# Substitutions in a minibinder against polyketide cyclase/dehydrase

The target is polyketide cyclase/dehydrase.

Target sequence: MRDYTVSEQAIIPHPVRRVWEVISATHRYAEWVPTVLAVTDHHGTAEIGRTYRERNKSLGPLTTRSTWTVREIEALTRRVDTGVGFAPLQDLTNVFEFEPLTRGDGSESTLMTYAVRYRLGLGPLGPLVHRIVAAGLRADMTRAMDNLADVILAEGVRP

Starting binder: MTDAEFEARVVEILSPYFPPFMLDVLARGIRQLKGPSPETRAIFARNKADREAYGEEYERARNR

Predicted structure:
């Protein structure tokens, strides 16, 4: 059984407060996370110990359900959630980290790190399965952060 | 072979060993390894360029 981490970073062209507001609204994940079709059984803004459920894309007309628990919150800086429903991936963990940036032109941006951690056994096949999973996760995570930037733009500023 | 035909073959071969969620994840991962879409490639390239530019600014500031 080995631990794996898949991580991507992006510079989101919005102040960290705006990024944090969207991340904290877990019912909104379907708006920007490509693999999330719906969020159900949601109880408001993220708080330690609160849960939410996702209906996730699966093969063809099939969907799967996952249950997530908010484990850590450091306001404007870090959020950690753990999820179940992804066997054979175990101890699935989403980690979001944020650092405010002031760009050279004076604009405020956010360095966002989106990381996914999990454990996987499968003996000698584990590293191979991880390499395949990681490629898909990186693409999904990168697109999610791009979508997040668009969601914030559409919401807070009417160009 | 089309991408859809390739994915179907991957799923068919792996279906005895994985639940449907994992089959979808594996098929998407193999597609990314085979070749990401132009849109996905553009996002990766932009993000890489942004991080490199930021990293260079940070390193220069730290080194004087």
């Amino acid at each position: 059984m080995r631990d794996y981490t898949v991580s991507e970073q992006a510079i989101i062209p919005h102040p960290v407060r705006r990024v944090w507001e969207v991340i904290s609204a877990t019912h909104r994940y379907a708006e920007w996370v490509p693999t999330v079709l719906a969020v159900t059984d949601h109880h408001g803004t993220a708080e330690i110990g609160r849960t939410y459920r996702e209906r996730n894309k699966s093969l063809g007309p099939l969907t799967t359900r996952s249950t997530w628990t908010v484990r850590e919150i450091e306001a404007l800086t870090r959020r950690v959630d753990t999820g179940v429903g992804f066997a054979p991936l175990q101890d699935l963990t989403n980690v979001f980290e944020f650092e405010p940036l002031t760009r050279g032109d004076g604009s405020e941006s956010t360095l966002m790190t989106y990381a996914v951690r999990y454990r996987l056994g499968l003996g000698p096949l584990g590293p191979l399965v991880h390499r395949i999973v990681a490629a898909g996760l990186r693409a999904d995570m990168t697109r999610a952060m791009d979508n997040l930037a668009d969601v914030i733009l559409a919401e807070g500023v009417r160009p | 072979m089309t991408d859809a035909e390739f994915e179907a073959r991957v799923v068919e071969i792996l279906s005895p060993y994985f639940p449907p969620f994992m089959l979808d994840v594996l098929a998407r991962g193999i597609r990314q390894l085979k070749g990401p879409s132009p849109e996905t490639r553009a996002i990766f390239a932009r993000n890489k360029a942004d991080r490199e530019a930021y990293g260079e600014e940070y390193e220069r500031a730290r080194n004087r």

Every structure and binding outcome here comes from computation rather than experiment.

## F18D

Q: Binder loop residue F18 rests against target P88. True or false: the F18D variant is predicted to bind about as well as the starting design, our first baseline?

A: False; predicted binding is far worse, and the baseline stands. The variant cannot be placed reliably on the target. A small, charged aspartate is probably a poor replacement for an aromatic ring against nonpolar proline.

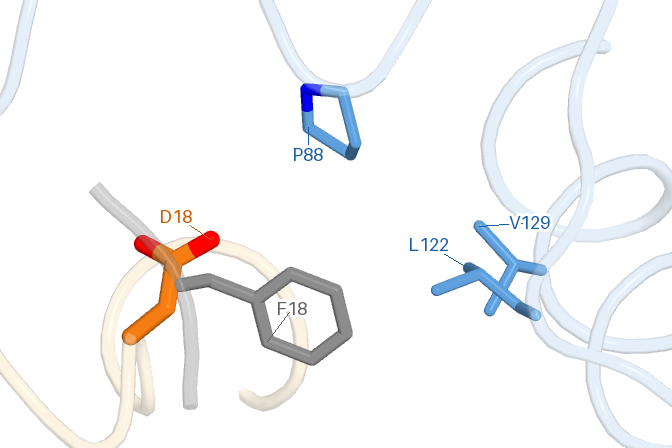
F18D, overlaid on the baseline pose near target P88, L122 and V129, with the old side chain gray, the new one orange and target residues blue. Each close-up shows one of several predicted models, with close polar atoms joined by dashes; the text goes by what most predictions agree on, which may be fewer bonds.

## D24Y

Q: In binder helix 2, D24 touches target S58 and L59. Is D24Y likely to gain or lose affinity?

A: Likely neither; predicted affinity holds, and D24 stays. Tyrosine keeps those contacts and reaches target K57, while binder I43 loses touch with target D146. The extra bulk seems tolerated without being useful.

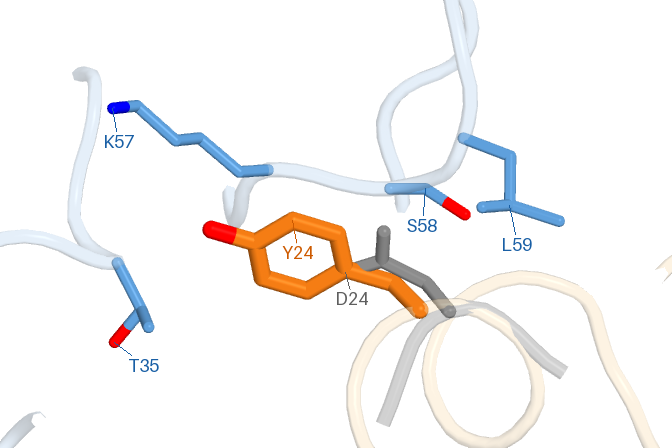
D24Y beside target T35, K57, S58 and L59.

## I30W/E39Y/R51F

Q: Binder I30, in helix 2, touches target I132. In binder helix 3, E39 forms a salt bridge with target R143, and R51 hydrogen-bonds to the backbone of target Q9. What is the expected outcome of I30W/E39Y/R51F?

A: Predicted binding is greatly diminished, so none is kept. No dependable bound structure emerges. Lost polar interactions or crowding by the aromatic rings could be responsible, but no single substitution can be blamed.

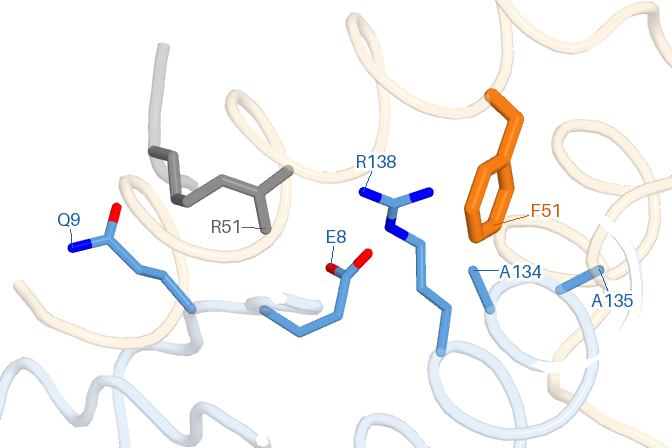
R51F, overlaid on the baseline pose near target E8, Q9 and R138.

## P19T

Q: Binder loop residue P19 only grazes target A87 and P88. Would P19T strengthen the modelled grip?

A: Yes, predicted binding improves, and this variant becomes the baseline. T19 lies against target F86 and A87 and makes a backbone-to-backbone hydrogen bond with A87. Proline has no backbone NH to donate, so supplying one plausibly explains the gain. Nearby, binder P20 and F21 add backbone hydrogen bonds to target L59 and T64, respectively.

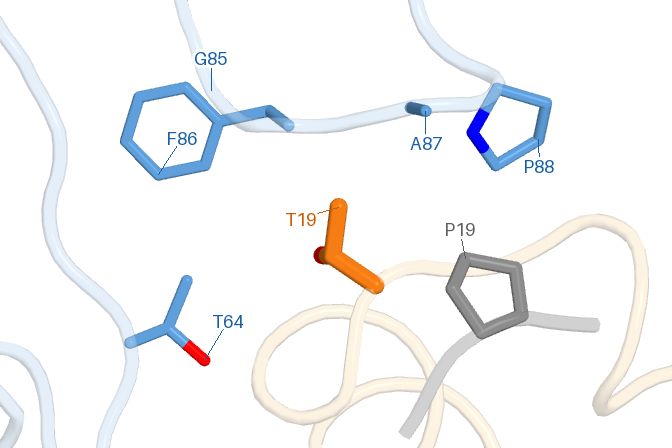
P19T beside target F86, A87 and P88.

## T19D

Q: Binder T19 now contacts the target loop at F86 and A87. True or false: T19D leaves predicted binding about equal to the baseline?

A: True, so T19 stays. Aspartate preserves the backbone bond with target A87, touches G85 and adds hydrogen bonds to the target backbone at F86 and A87. These extras bring no clear benefit, suggesting that the shared backbone bond matters more.

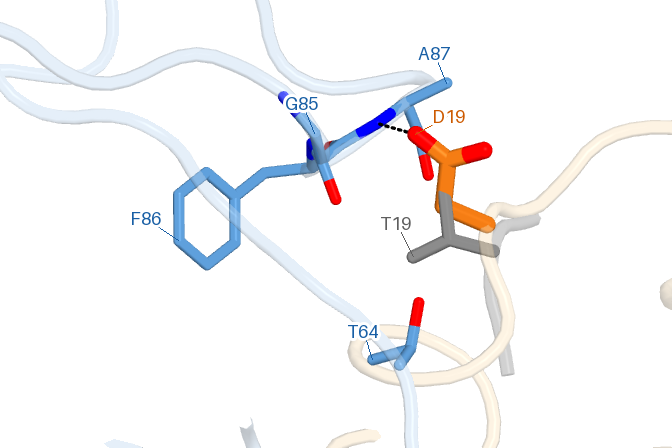
T19D beside target G85, F86 and A87.

## N47Q

Q: In binder helix 3, N47 sits against target A10. Is N47Q likely to raise or lower affinity?

A: Predicted affinity rises, and N47Q joins the baseline. Glutamine still touches target A10 and also hydrogen-bonds to the backbone of target T142, probably thanks to its extra methylene. Binder D50 gains a salt bridge with target R103, which binder Y54 now touches too, so the benefit may be partly indirect.

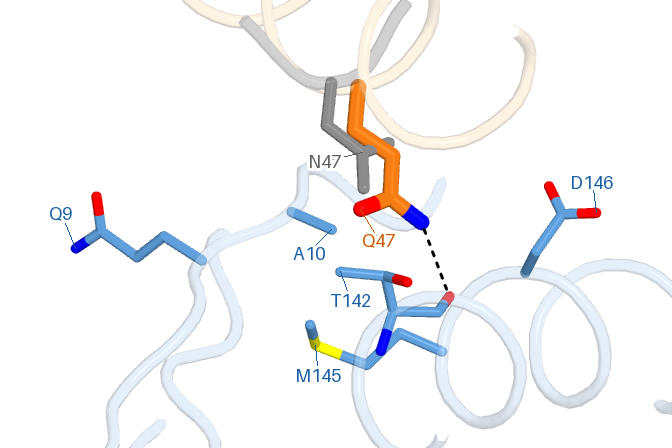
N47Q among target Q9, A10 and T142.

## D24Y on the current baseline

Q: Binder D24 now forms a salt bridge with target K57 while touching S58 and L59. What should we expect from D24Y in this setting?

A: Predicted binding is essentially unchanged, and D24 remains. Tyrosine lies along the same target residues and hydrogen-bonds to target D140, perhaps offsetting the lost charge pairing. The bridge from binder D50 to target R103 also disappears.

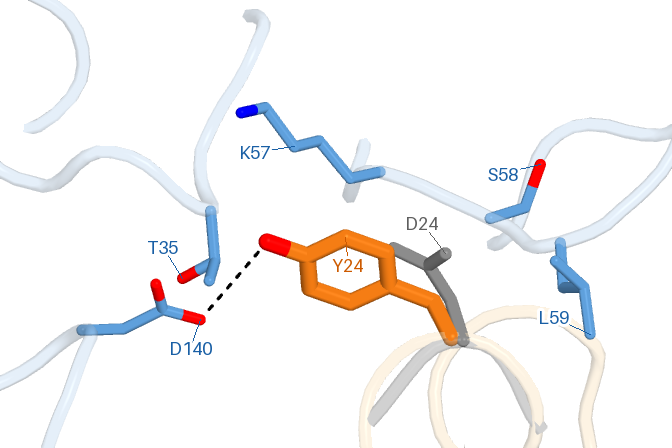
D24Y with target K57, S58, L59 and D140.

## D50L

Q: Binder D50, in helix 3, makes a salt bridge with target R103. Would D50L tighten the modelled hold on the target?

A: Yes, predicted binding strengthens, and D50L is carried forward. Leucine settles against I11 on a target strand. Covering that nonpolar side chain may be worth more than a salt bridge that competes with water. Binder Q47 also switches its hydrogen bond from the backbone of target T142 to that of I11, while binder R51 loses its bond to target Q9.

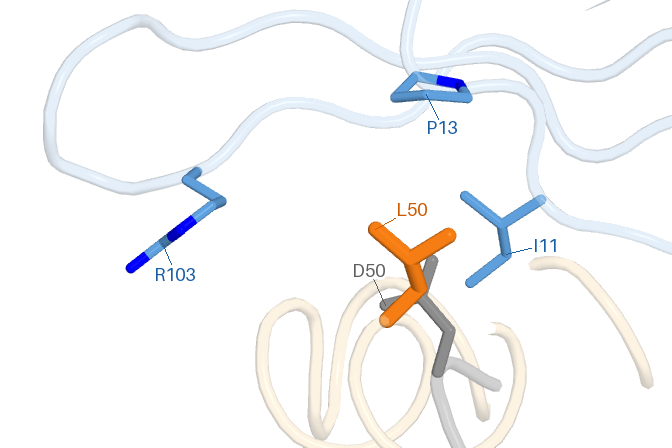
D50L near target I11, P13 and R103.

## R28M

Q: Binder R28, in helix 2, leans on target D140 and forms a salt bridge with it. True or false: R28M and the baseline are predicted to bind about equally?

A: False; predicted binding is worse, so R28 stays. Methionine contacts target V133 instead, and the binder shifts, with its F18 leaving target P88 and V129 and its T19 leaving target F86. The charge pair probably helps hold helix 2 in position.

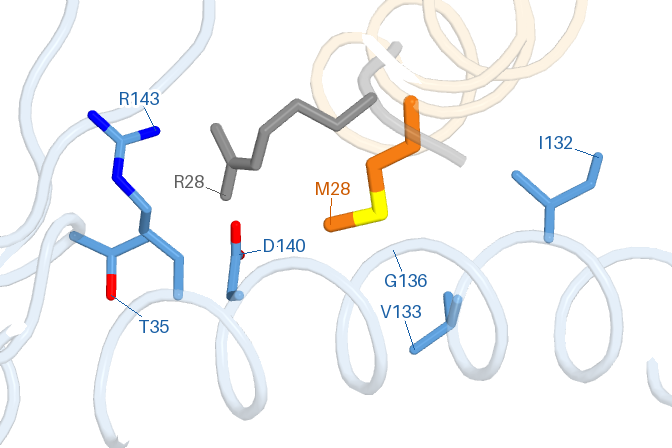
R28M with target V133, G136 and D140.

## I43R/A53E/A61L

Q: In binder helix 3, I43 touches target T142, R143 and D146, while binder A53 just brushes target R103. Binder A61, in helix 4, meets target E99. Is I43R/A53E/A61L likely to gain or lose affinity?

A: It is predicted to lose affinity and is set aside. Binder E53 forms a salt bridge with target R103, and binder L61 reaches target L101 and L111, but binder R43 brings positive charge close to target R143. That repulsion may outweigh the gains, though this variant does not isolate it.

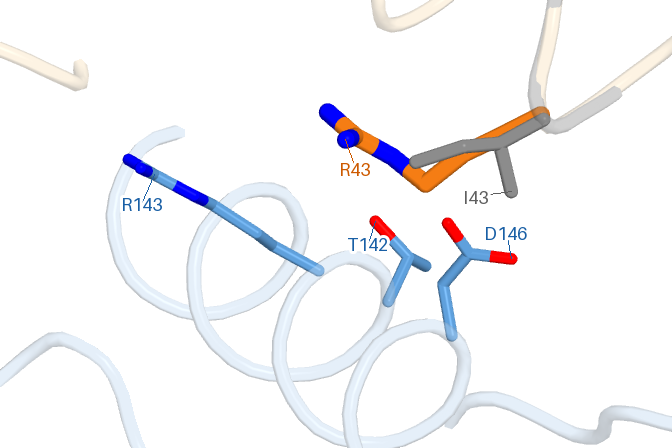
I43R beside target T142, R143 and D146.

## E57L

Q: Binder E57, in helix 4, lies against target L101. What is the expected effect of E57L?

A: Predicted binding stays about level, so the baseline is unchanged. Leucine contacts target R103 instead, and binder Y54 trades target T102 for I11. The contacts seem to be redistributed with little net benefit.

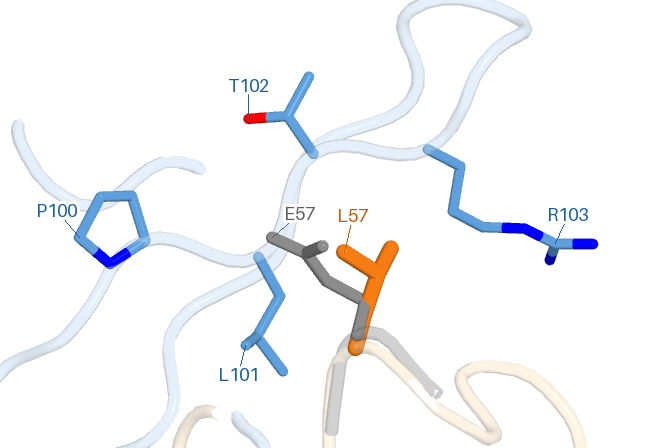
E57L near target L101, T102 and R103.

## R46K

Q: Binder R46, in helix 3, forms a salt bridge with target D146. Would R46K strengthen the predicted grip?

A: No, modelled binding stays roughly where it was, and R46 is retained. Lysine makes the same bridge, suggesting that positive charge matters more here than the shape of the group carrying it.

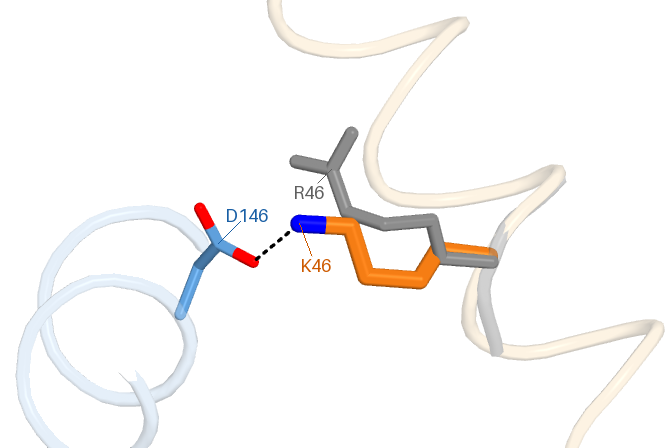
R46K beside target D146.

## T19S

Q: Binder T19 touches target F86 and A87, sharing a backbone hydrogen bond with the latter. True or false: T19S is predicted to bind about as well as the baseline?

A: True, and T19 stays. Serine gives up threonine's packing but keeps the backbone bond and adds a side-chain bond to the backbone of target A87. The similar results for threonine, aspartate and serine support the idea that a free backbone NH is the useful feature.

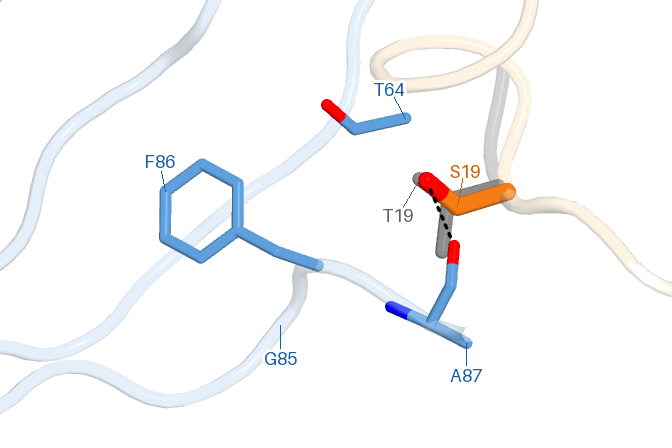
T19S near target T64, F86 and A87.

## D24F

Q: In this baseline, binder D24 rests on target S58 and L59. Is affinity likely to rise or fall with D24F?

A: Likely neither; computed affinity holds, and D24 is kept. Like tyrosine, phenylalanine spans target K57, S58 and L59. Binder Y17 picks up target P88, L120 and L122 as binder F18 and T19 lose packing, so gains and losses may cancel.

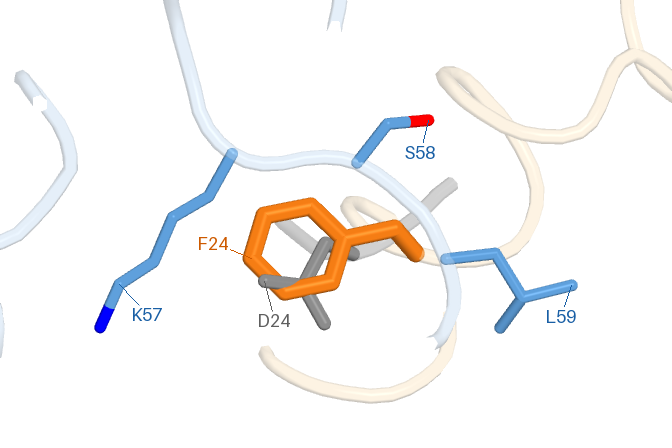
D24F beside target K57, S58 and L59.

## Q32L

Q: Binder Q32, in helix 2, contacts A135 and A139 on a target helix. What binding outcome is expected for Q32L?

A: Predicted binding improves, making this the baseline. Leucine touches only target A135, but its nonpolar side chain probably suits that alanine surface better than an amide does. Contacts also shift elsewhere, with binder M22, I30 and F44 meeting target A87, I132 and T142, respectively, which may contribute.

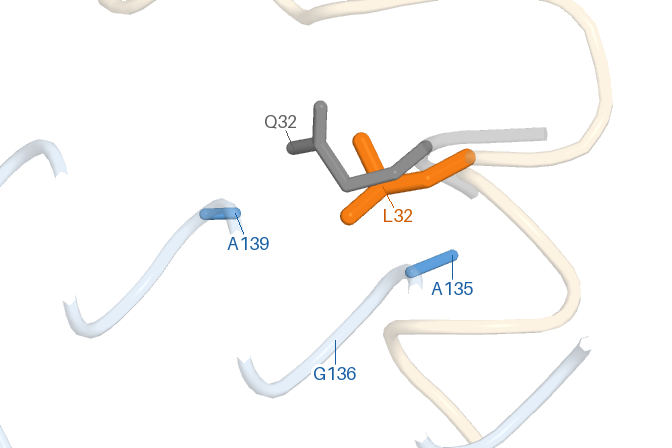
Q32L beside target A135, G136 and A139.

## L26V/L32Y/E57D

Q: Binder L26 and L32, in helix 2, touch target I132 and A135, respectively, and binder E57 touches target L101. Would L26V/L32Y/E57D firm up the modelled grip?

A: Yes, predicted binding strengthens, and all three are kept. Binder V26 still meets target I132, binder Y32 covers target A135 and A139, and binder D57 retains target L101 while hydrogen-bonding to the backbone of T102. The broad ring and the new bond are both plausible contributors, but their effects cannot be separated from each other or from L26V.

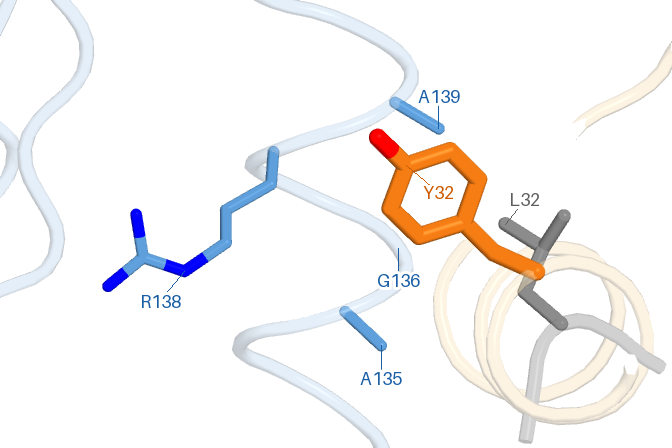
L32Y with target A135, G136, R138 and A139.

## The resulting design

The best design overall carries P19T/L26V/Q32Y/N47Q/D50L/E57D. It is predicted to bind far better than the start, with a confidently modelled interface.

Final binder: MTDAEFEARVVEILSPYFTPFMLDVVARGIRYLKGPSPETRAIFARQKALREAYGEDYERARNR

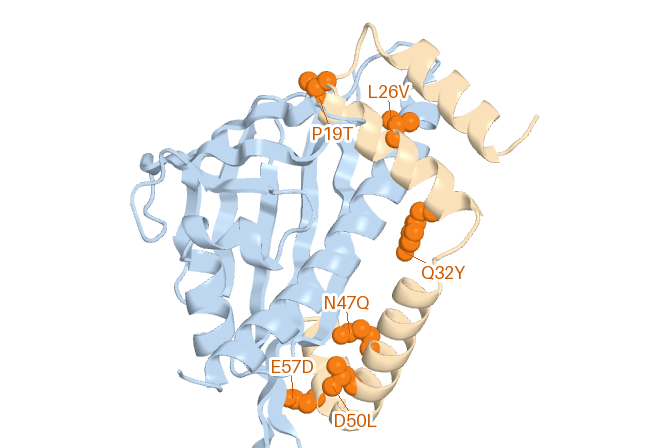
The whole final complex, with the target pale blue, the binder pale orange and side chains that differ from the start as orange spheres.

## What this target wants from a binder

At the target loop spanning F86 to P88, the predictions favor phenylalanine over aspartate at binder position 18, followed by a residue with a free backbone NH. Threonine, serine and aspartate serve about equally at 19.

Along binder helix 2, the best model places nonpolar residues at 22, 25, 26 and 33 against a target patch that includes I132, V133 and A135. Binder position 32 favors leucine over glutamine, and tyrosine appears there in the best combination. Position 24 accepts aspartate or an aromatic ring, whereas 28 favors arginine opposite target D140.

In binder helix 3, the predictions favor glutamine at 47 to reach the target backbone and leucine at 50 to cover target I11. Either arginine or lysine at binder position 46 pairs with target D146.

The substitutions to avoid, by these predictions, are aspartate at binder position 18, proline at 19 and methionine at 28. Positive charge at 43 beside target R143, and aromatic rings at binder positions 30, 39 and 51, also warrant caution, although that evidence comes only from combined substitutions.